# Mutating a helical minibinder against a Paenibacillus response regulator

Our target was a response regulator transcription factor from Paenibacillus: MDDRHVKILVVEDDNEINKLLCEIITHSGYVPQPAYSGTEALLYLATEQEWSMVLLDLMLPGLSGEEMLQQLGPNRQLPVIIISAKGEQQTKVSVLRMGADDYITKPFDVEEVSARIDIHLGRYRRAVAPDPIRELTYK

The starting minibinder had 78 residues: SRERFRREAREIYDEAYPIFDEIVGEAGPEGRPFVQRAAIVQTLMLAAIHDADPRRFFHYLRRFYATVRAYRRFAAAQ

Structure prediction before any mutation:
Amino acid sequence: MDDRHVKILVVEDDNEINKLLCEIITHSGYVPQPAYSGTEALLYLATEQEWSMVLLDLMLPGLSGEEMLQQLGPNRQLPVIIISAKGEQQTKVSVLRMGADDYITKPFDVEEVSARIDIHLGRYRRAVAPDPIRELTYK
Amino acid sequence: SRERFRREAREIYDEAYPIFDEIVGEAGPEGRPFVQRAAIVQTLMLAAIHDADPRRFFHYLRRFYATVRAYRRFAAAQ
Repeated sequence: MDDRHVKILVVEDDNEINKLLCEIITHSGYVPQPAYSGTEALLYLATEQEWSMVLLDLMLPGLSGEEMLQQLGPNRQLPVIIISAKGEQQTKVSVLRMGADDYITKPFDVEEVSARIDIHLGRYRRAVAPDPIRELTYK
Repeated sequence: SRERFRREAREIYDEAYPIFDEIVGEAGPEGRPFVQRAAIVQTLMLAAIHDADPRRFFHYLRRFYATVRAYRRFAAAQ
């Protein structure tokens, strides 16, 4: 991917967590797009914007995170990281089987989110160019 | 110093975590909104520790214990 900007959709109805996730994404050098409902997220996904990743809270009002995951479908090249609260153990297994690429539990550390974003973008953004900080970290 | 604050605030967070873990284990479906709120607030405490921001940290710590009290009142009425 030669795109200068990696754009990540953040689907989370809590304003404070959404802001935090967007700050983490910005600090990592990527471009966040907040969405505060499943309906809003689907509108963004329906545009011609190329997305590099989705962070998706399962506990959205209205359209559920599970319904969102079904809309995205299993044959996408778009990484989806699920966010959920501790105590949702059976939800973990079922969302991974529905095609989610990873899972983060609240409460989470800033560095955990940053690391999981980078890992999954590495499958889509690994380049032969030597300039990114990520390549220095891996060498 | 910022590093001293981070260390001390993490100890306070760690002391509070068993209370959260207890609520996670006790809550049924009707108590789940309290668990979700507590998880959100604890996430925000961790972010305040990362940023070395005492005002935000203690704000969220207070909100955490307010959430615990609200859950316990709810649970007692069941």

Every structure and binding effect here was computed, not measured.

Let's begin with the site. Binder helix 2 lay across the target's hydrophobic Ile17, Leu20, Pro107, Phe108 and Val110. Around that patch, binder arginines paired with target Asp14, Glu16 and Glu88, while helix 1 gathered around target Lys86. Each mutant was made from the running best, initially this design.

## Arginine 32 to valine, arginine 37 to glutamine, threonine 43 to isoleucine

What these mutations did to predicted binding was weaken it greatly. The arginines had paired with target Glu88 and Asp14, and Thr43 had rested against target Ile17, Pro107 and Phe108. The mutant could not be placed reliably, perhaps because both salt bridges were removed.

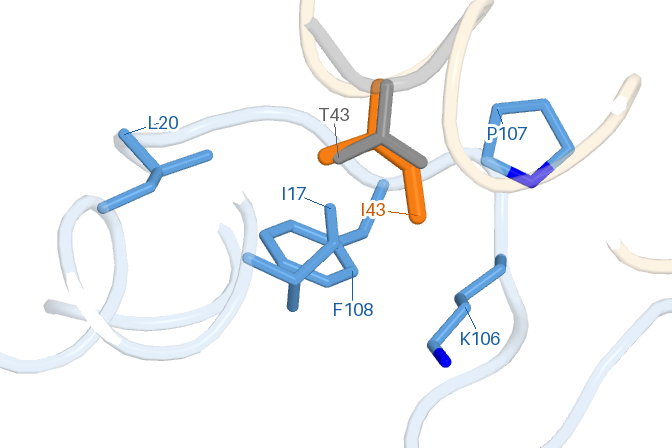
Threonine 43 (gray) to isoleucine (orange), overlaid on the earlier pose, with target Ile17, Pro107 and Phe108 (blue). Dashes in these pictures mark polar contacts in a single prediction; a bond that most other predictions lack is treated as absent in the text.

## Arginine 32 to valine

Checked in silico, this mutation alone looked like a downgrade. The salt bridge to target Glu88 gave way to a glancing touch on Met59. Binder His50 gained contact with target Glu111, apparently too little to compensate.

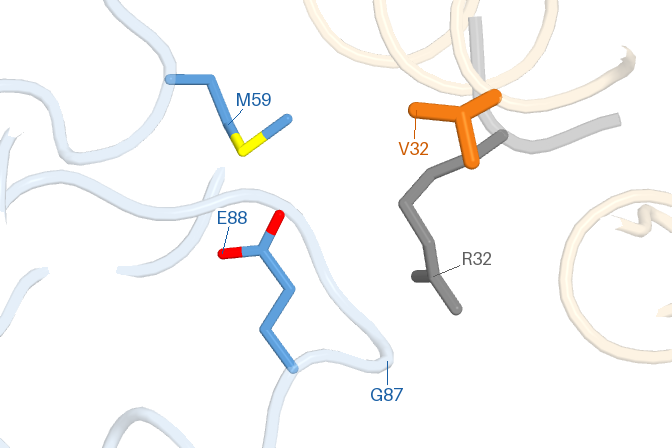
Arginine 32 to valine, near target Met59 and Glu88.

## Arginine 32 to proline

With proline here, the target was predicted to find a far looser partner, and no dependable pose emerged. Like valine, proline cannot pair with target Glu88, but it also constrains the backbone, which may explain the larger loss.

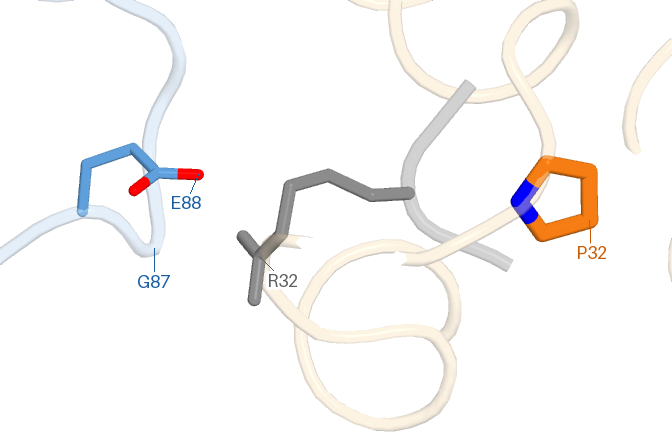
Arginine 32 to proline, overlaid on the earlier pose beside target Gly87 and Glu88.

## Threonine 43 to tryptophan

Tryptophan sharply weakened predicted binding, leaving the binder's placement uncertain. Threonine had fitted among target Ile17, Pro107 and Phe108, where there was probably no room for an indole.

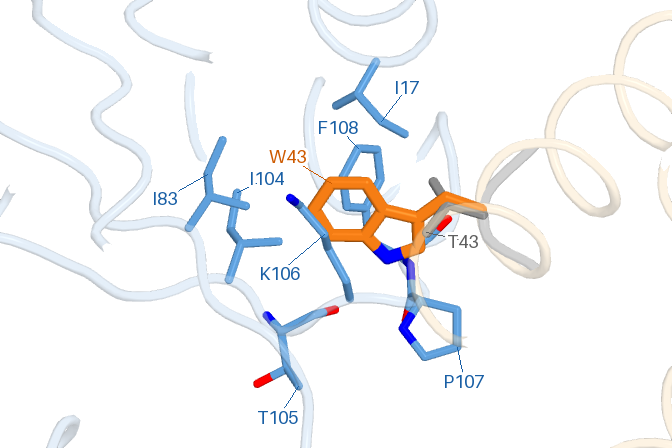
Threonine 43 to tryptophan, overlaid on the earlier pose among target Ile17, Pro107 and Phe108.

## Valine 24 to leucine, alanine 39 to leucine, leucine 46 to tyrosine

In silico, this looked like a major downgrade, with no convincing complex. The original residues had touched target Lys86, Lys106 and Pro107, respectively. Every replacement was bigger, so crowding is plausible, though we cannot say where.

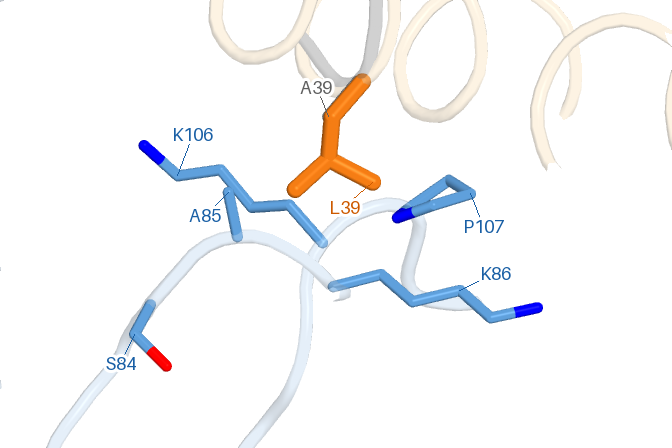
Alanine 39 to leucine, overlaid on the earlier pose near target Lys86 and Lys106.

## Isoleucine 40 to glutamine, leucine 46 to lysine, histidine 50 to isoleucine

The target was expected to hold this mutant far more loosely. Along helix 2, Ile40 had covered target Asp14 and Ile17, Leu46 had met Pro107, and His50 had met Val110. No clear pose remained, possibly because two hydrophobic contacts had turned polar.

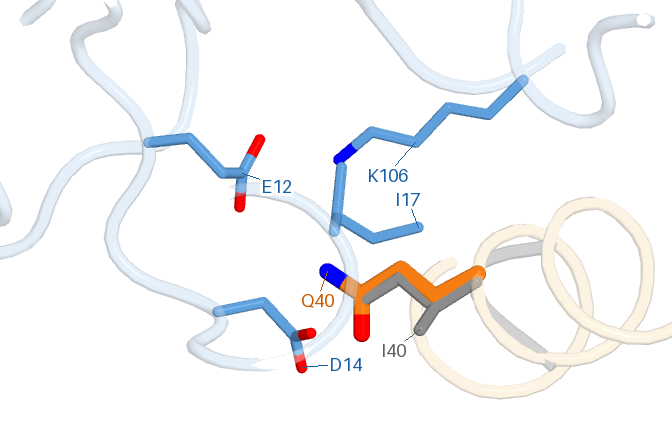
Isoleucine 40 to glutamine, overlaid on the earlier pose by target Asp14 and Ile17.

## Tyrosine 17 to tryptophan, alanine 39 to glycine, leucine 44 to histidine

The effect on computed binding was a steep loss, without a trustworthy pose. Tyr17 had hydrogen-bonded to target Lys86, Ala39 had touched Lys106, and Leu44 had lain against Glu16 and Ile17. Losing the hydroxyl, loosening the helix or adding polarity could each have contributed.

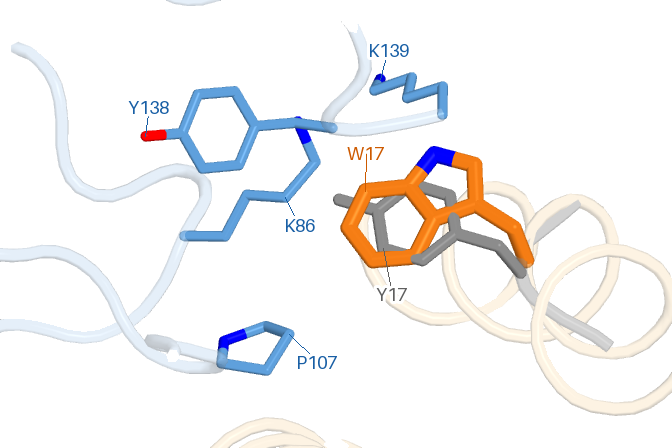
Tyrosine 17 to tryptophan, with target Lys86 and Pro107.

## Isoleucine 49 to arginine

Checked in silico, this looked like an upgrade, and it became the running best. Ile49, on helix 2, had made no consistent target contact, and arginine only grazed target Tyr138. The contacts do not really explain the gain.

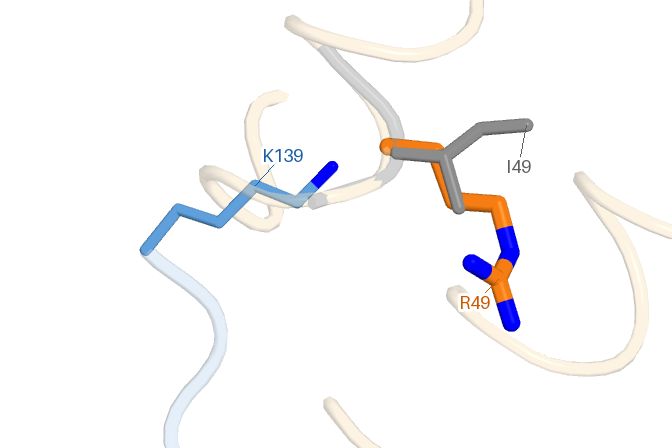
Isoleucine 49 to arginine near target Lys139, with the old binder overlaid on the new pose.

## Tyrosine 60 to lysine

With this mutation, the target was predicted to find a much looser partner. Tyr60, on helix 3, had hydrogen-bonded to target Glu16. You might expect lysine to suit a glutamate, but the complex became uncertain, suggesting that the ring's shape or reach mattered.

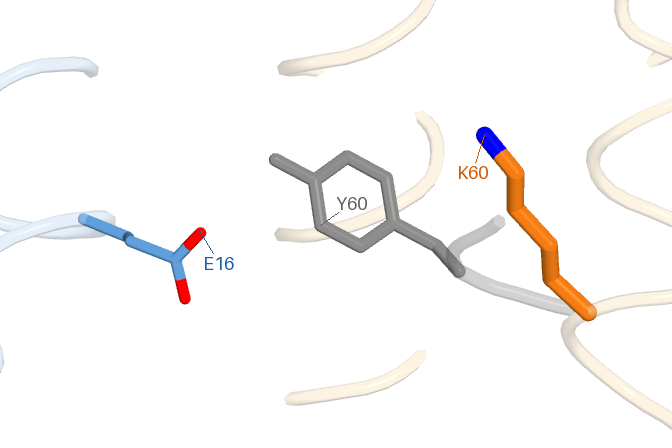
Tyrosine 60 to lysine, overlaid on the earlier pose beside target Glu16.

## Arginine 2 to phenylalanine, arginine 4 to glutamine, leucine 46 to isoleucine

Together these greatly weakened modelled binding and left no reliable pose. Neither helix 1 arginine had steadily touched the target, and Leu46 had only brushed target Pro107, Phe108 and Asp109. Such sparse contacts leave the loss unexplained.

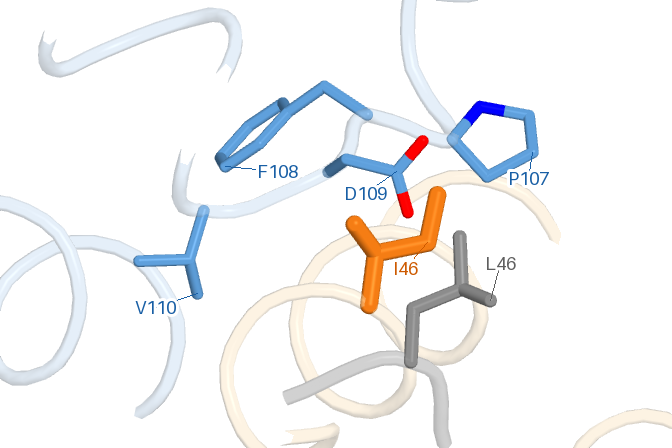
Leucine 46 to isoleucine, overlaid on the earlier pose along target Pro107 to Val110.

## Alanine 38 to glycine, glutamine 42 to leucine, histidine 50 to arginine

In silico, this trio looked like an upgrade, and it joined Arg49 in the running best. Position 38 still made no steady contact. Leu42 met target Pro107 as glutamine had, but with a more hydrophobic surface. Arg50 stayed against target Val110 and turned histidine's contact with Glu111 into a salt bridge. Either could have helped, but this mutant did not separate them.

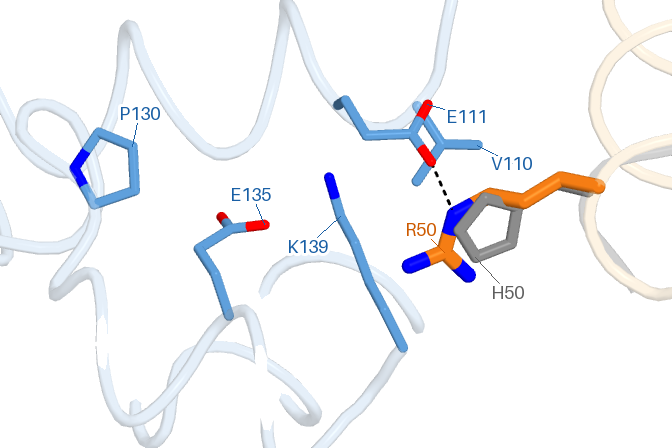
Histidine 50 to arginine, with target Val110 and Glu111.

## Phenylalanine 20 to methionine, leucine 42 to phenylalanine, tyrosine 60 to phenylalanine

The target was expected to find this a far looser partner, and its placement was unresolved. Phe20 had touched target Lys86 and, with Leu42, Pro107. Reshaping that packing may have hurt, as may removing the hydroxyl that bonded to target Glu16.

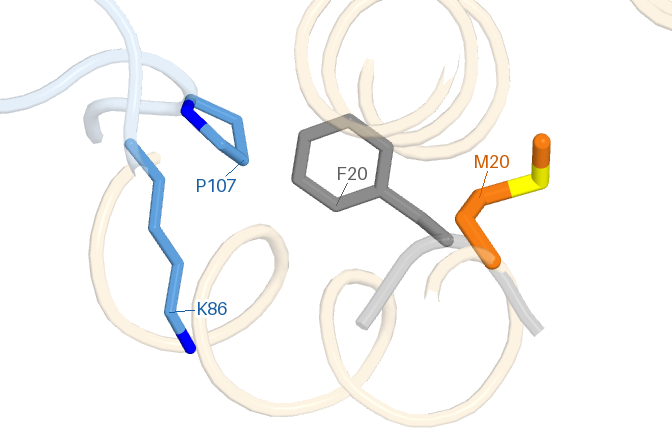
Phenylalanine 20 to methionine, overlaid on the earlier pose against target Lys86 and Pro107.

## Arginine 50 to methionine

What methionine did to predicted binding was weaken it. It still touched target Glu111, but lost the salt bridge and the contact with Val110. This single mutation suggests that Arg50 was contributing, probably in part through its charge.

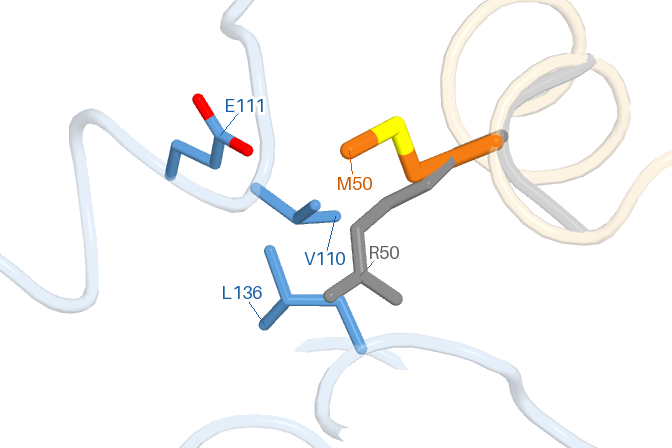
Arginine 50 to methionine, beside target Val110 and Glu111.

## Phenylalanine 20 to proline, alanine 39 to arginine, leucine 42 to tyrosine

Computationally, this looked like a severe downgrade, with no settled pose. Phe20 and Leu42 had shared target Pro107, and Ala39 had sat against target Lys106. Proline may have disrupted helix 1, while arginine would put bulk and positive charge beside a lysine.

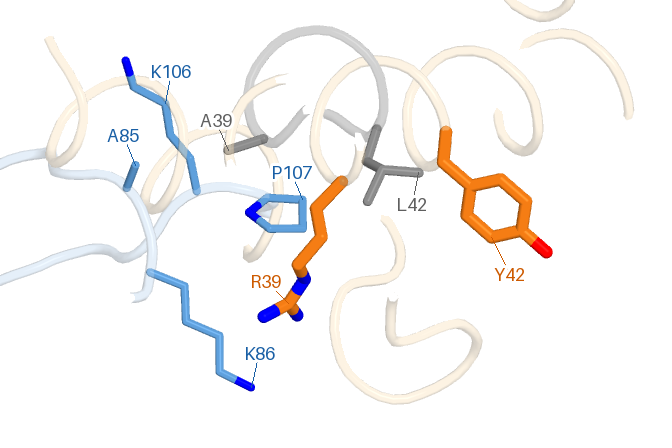
Leucine 42 to tyrosine and alanine 39 to arginine, overlaid on the earlier pose near target Lys106 and Pro107.

## Isoleucine 40 to leucine, leucine 42 to phenylalanine, arginine 63 to glutamine

These mutations made a much looser predicted partner. Leu40 still touched target Asp14 and Ile17, and Phe42 touched Pro107, but position 63 lost its salt bridge to Glu16. Elsewhere, binder Tyr17 and Phe20 left target Pro107, and Thr43 lost a hydrogen bond to the target's Phe108 backbone. The interface may have shifted beyond the mutated sites.

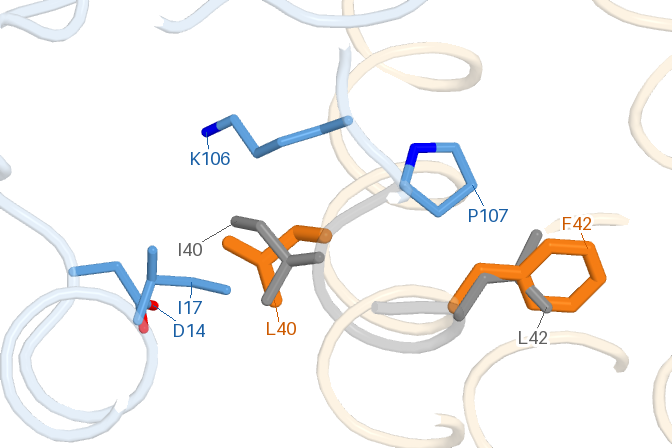
Isoleucine 40 to leucine and leucine 42 to phenylalanine, with target Asp14, Ile17 and Pro107.

## Aspartate 21 to glutamate, glutamine 36 to methionine, isoleucine 40 to tyrosine

This set weakened predicted binding drastically and gave no credible complex. Asp21 had paired with target Lys86, Gln36 had hydrogen-bonded to Glu88, and Ile40 had covered Asp14 and Ile17. Disturbed polar contacts and an oversized ring are both possible causes.

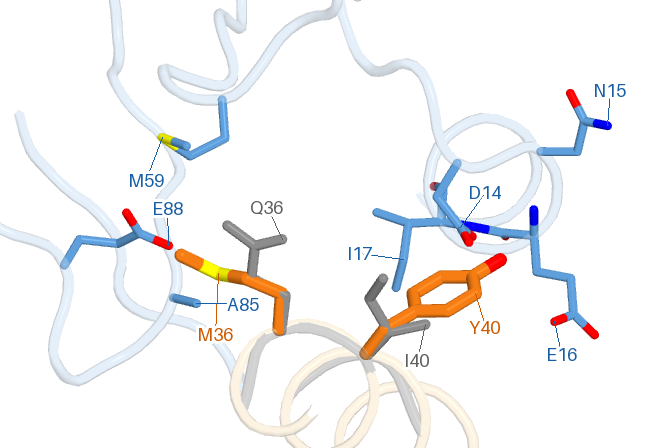
Isoleucine 40 to tyrosine and glutamine 36 to methionine, overlaid on the earlier pose near target Asp14, Ile17 and Glu88.

## What this target wants

The best design overall carried Gly38, Leu42, Arg49 and Arg50: SRERFRREAREIYDEAYPIFDEIVGEAGPEGRPFVQRGAIVLTLMLAARRDADPRRFFHYLRRFYATVRAYRRFAAAQ

Its interface was confidently modelled, and it was predicted to bind better than the start.

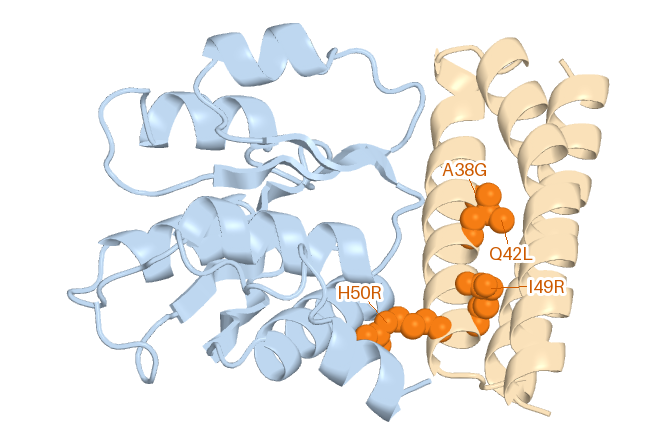
The final complex, with the target pale blue, the binder pale orange and the changed side chains as orange spheres.

So, the predictions favor a closely fitted helix 2: small Ala39 against target Lys106, compact Thr43 bonding to the Phe108 backbone, and aliphatic Ile40, Leu42, Leu44 and Ala47 over target Ile17, Pro107 and Leu20. On helix 1, they favor aromatic Tyr17 and Phe20, acidic Asp21 and hydrophobic Val24 around target Lys86.

They also favor partners for the target's acids: binder Arg37 for Asp14, Tyr60 and Arg63 for Glu16, Gln36 for Glu88, and Arg50 for Glu111. Arg49 helped for unclear reasons. Arg32 seems worth keeping too, although its salt bridge was absent from the final model.

Single mutations argue against valine or proline at binder position 32, tryptophan at 43, methionine at 50 and lysine at 60. More tentatively, since these came in combinations, the predictions discourage larger residues at 39 and aromatic rings at 40 or 42.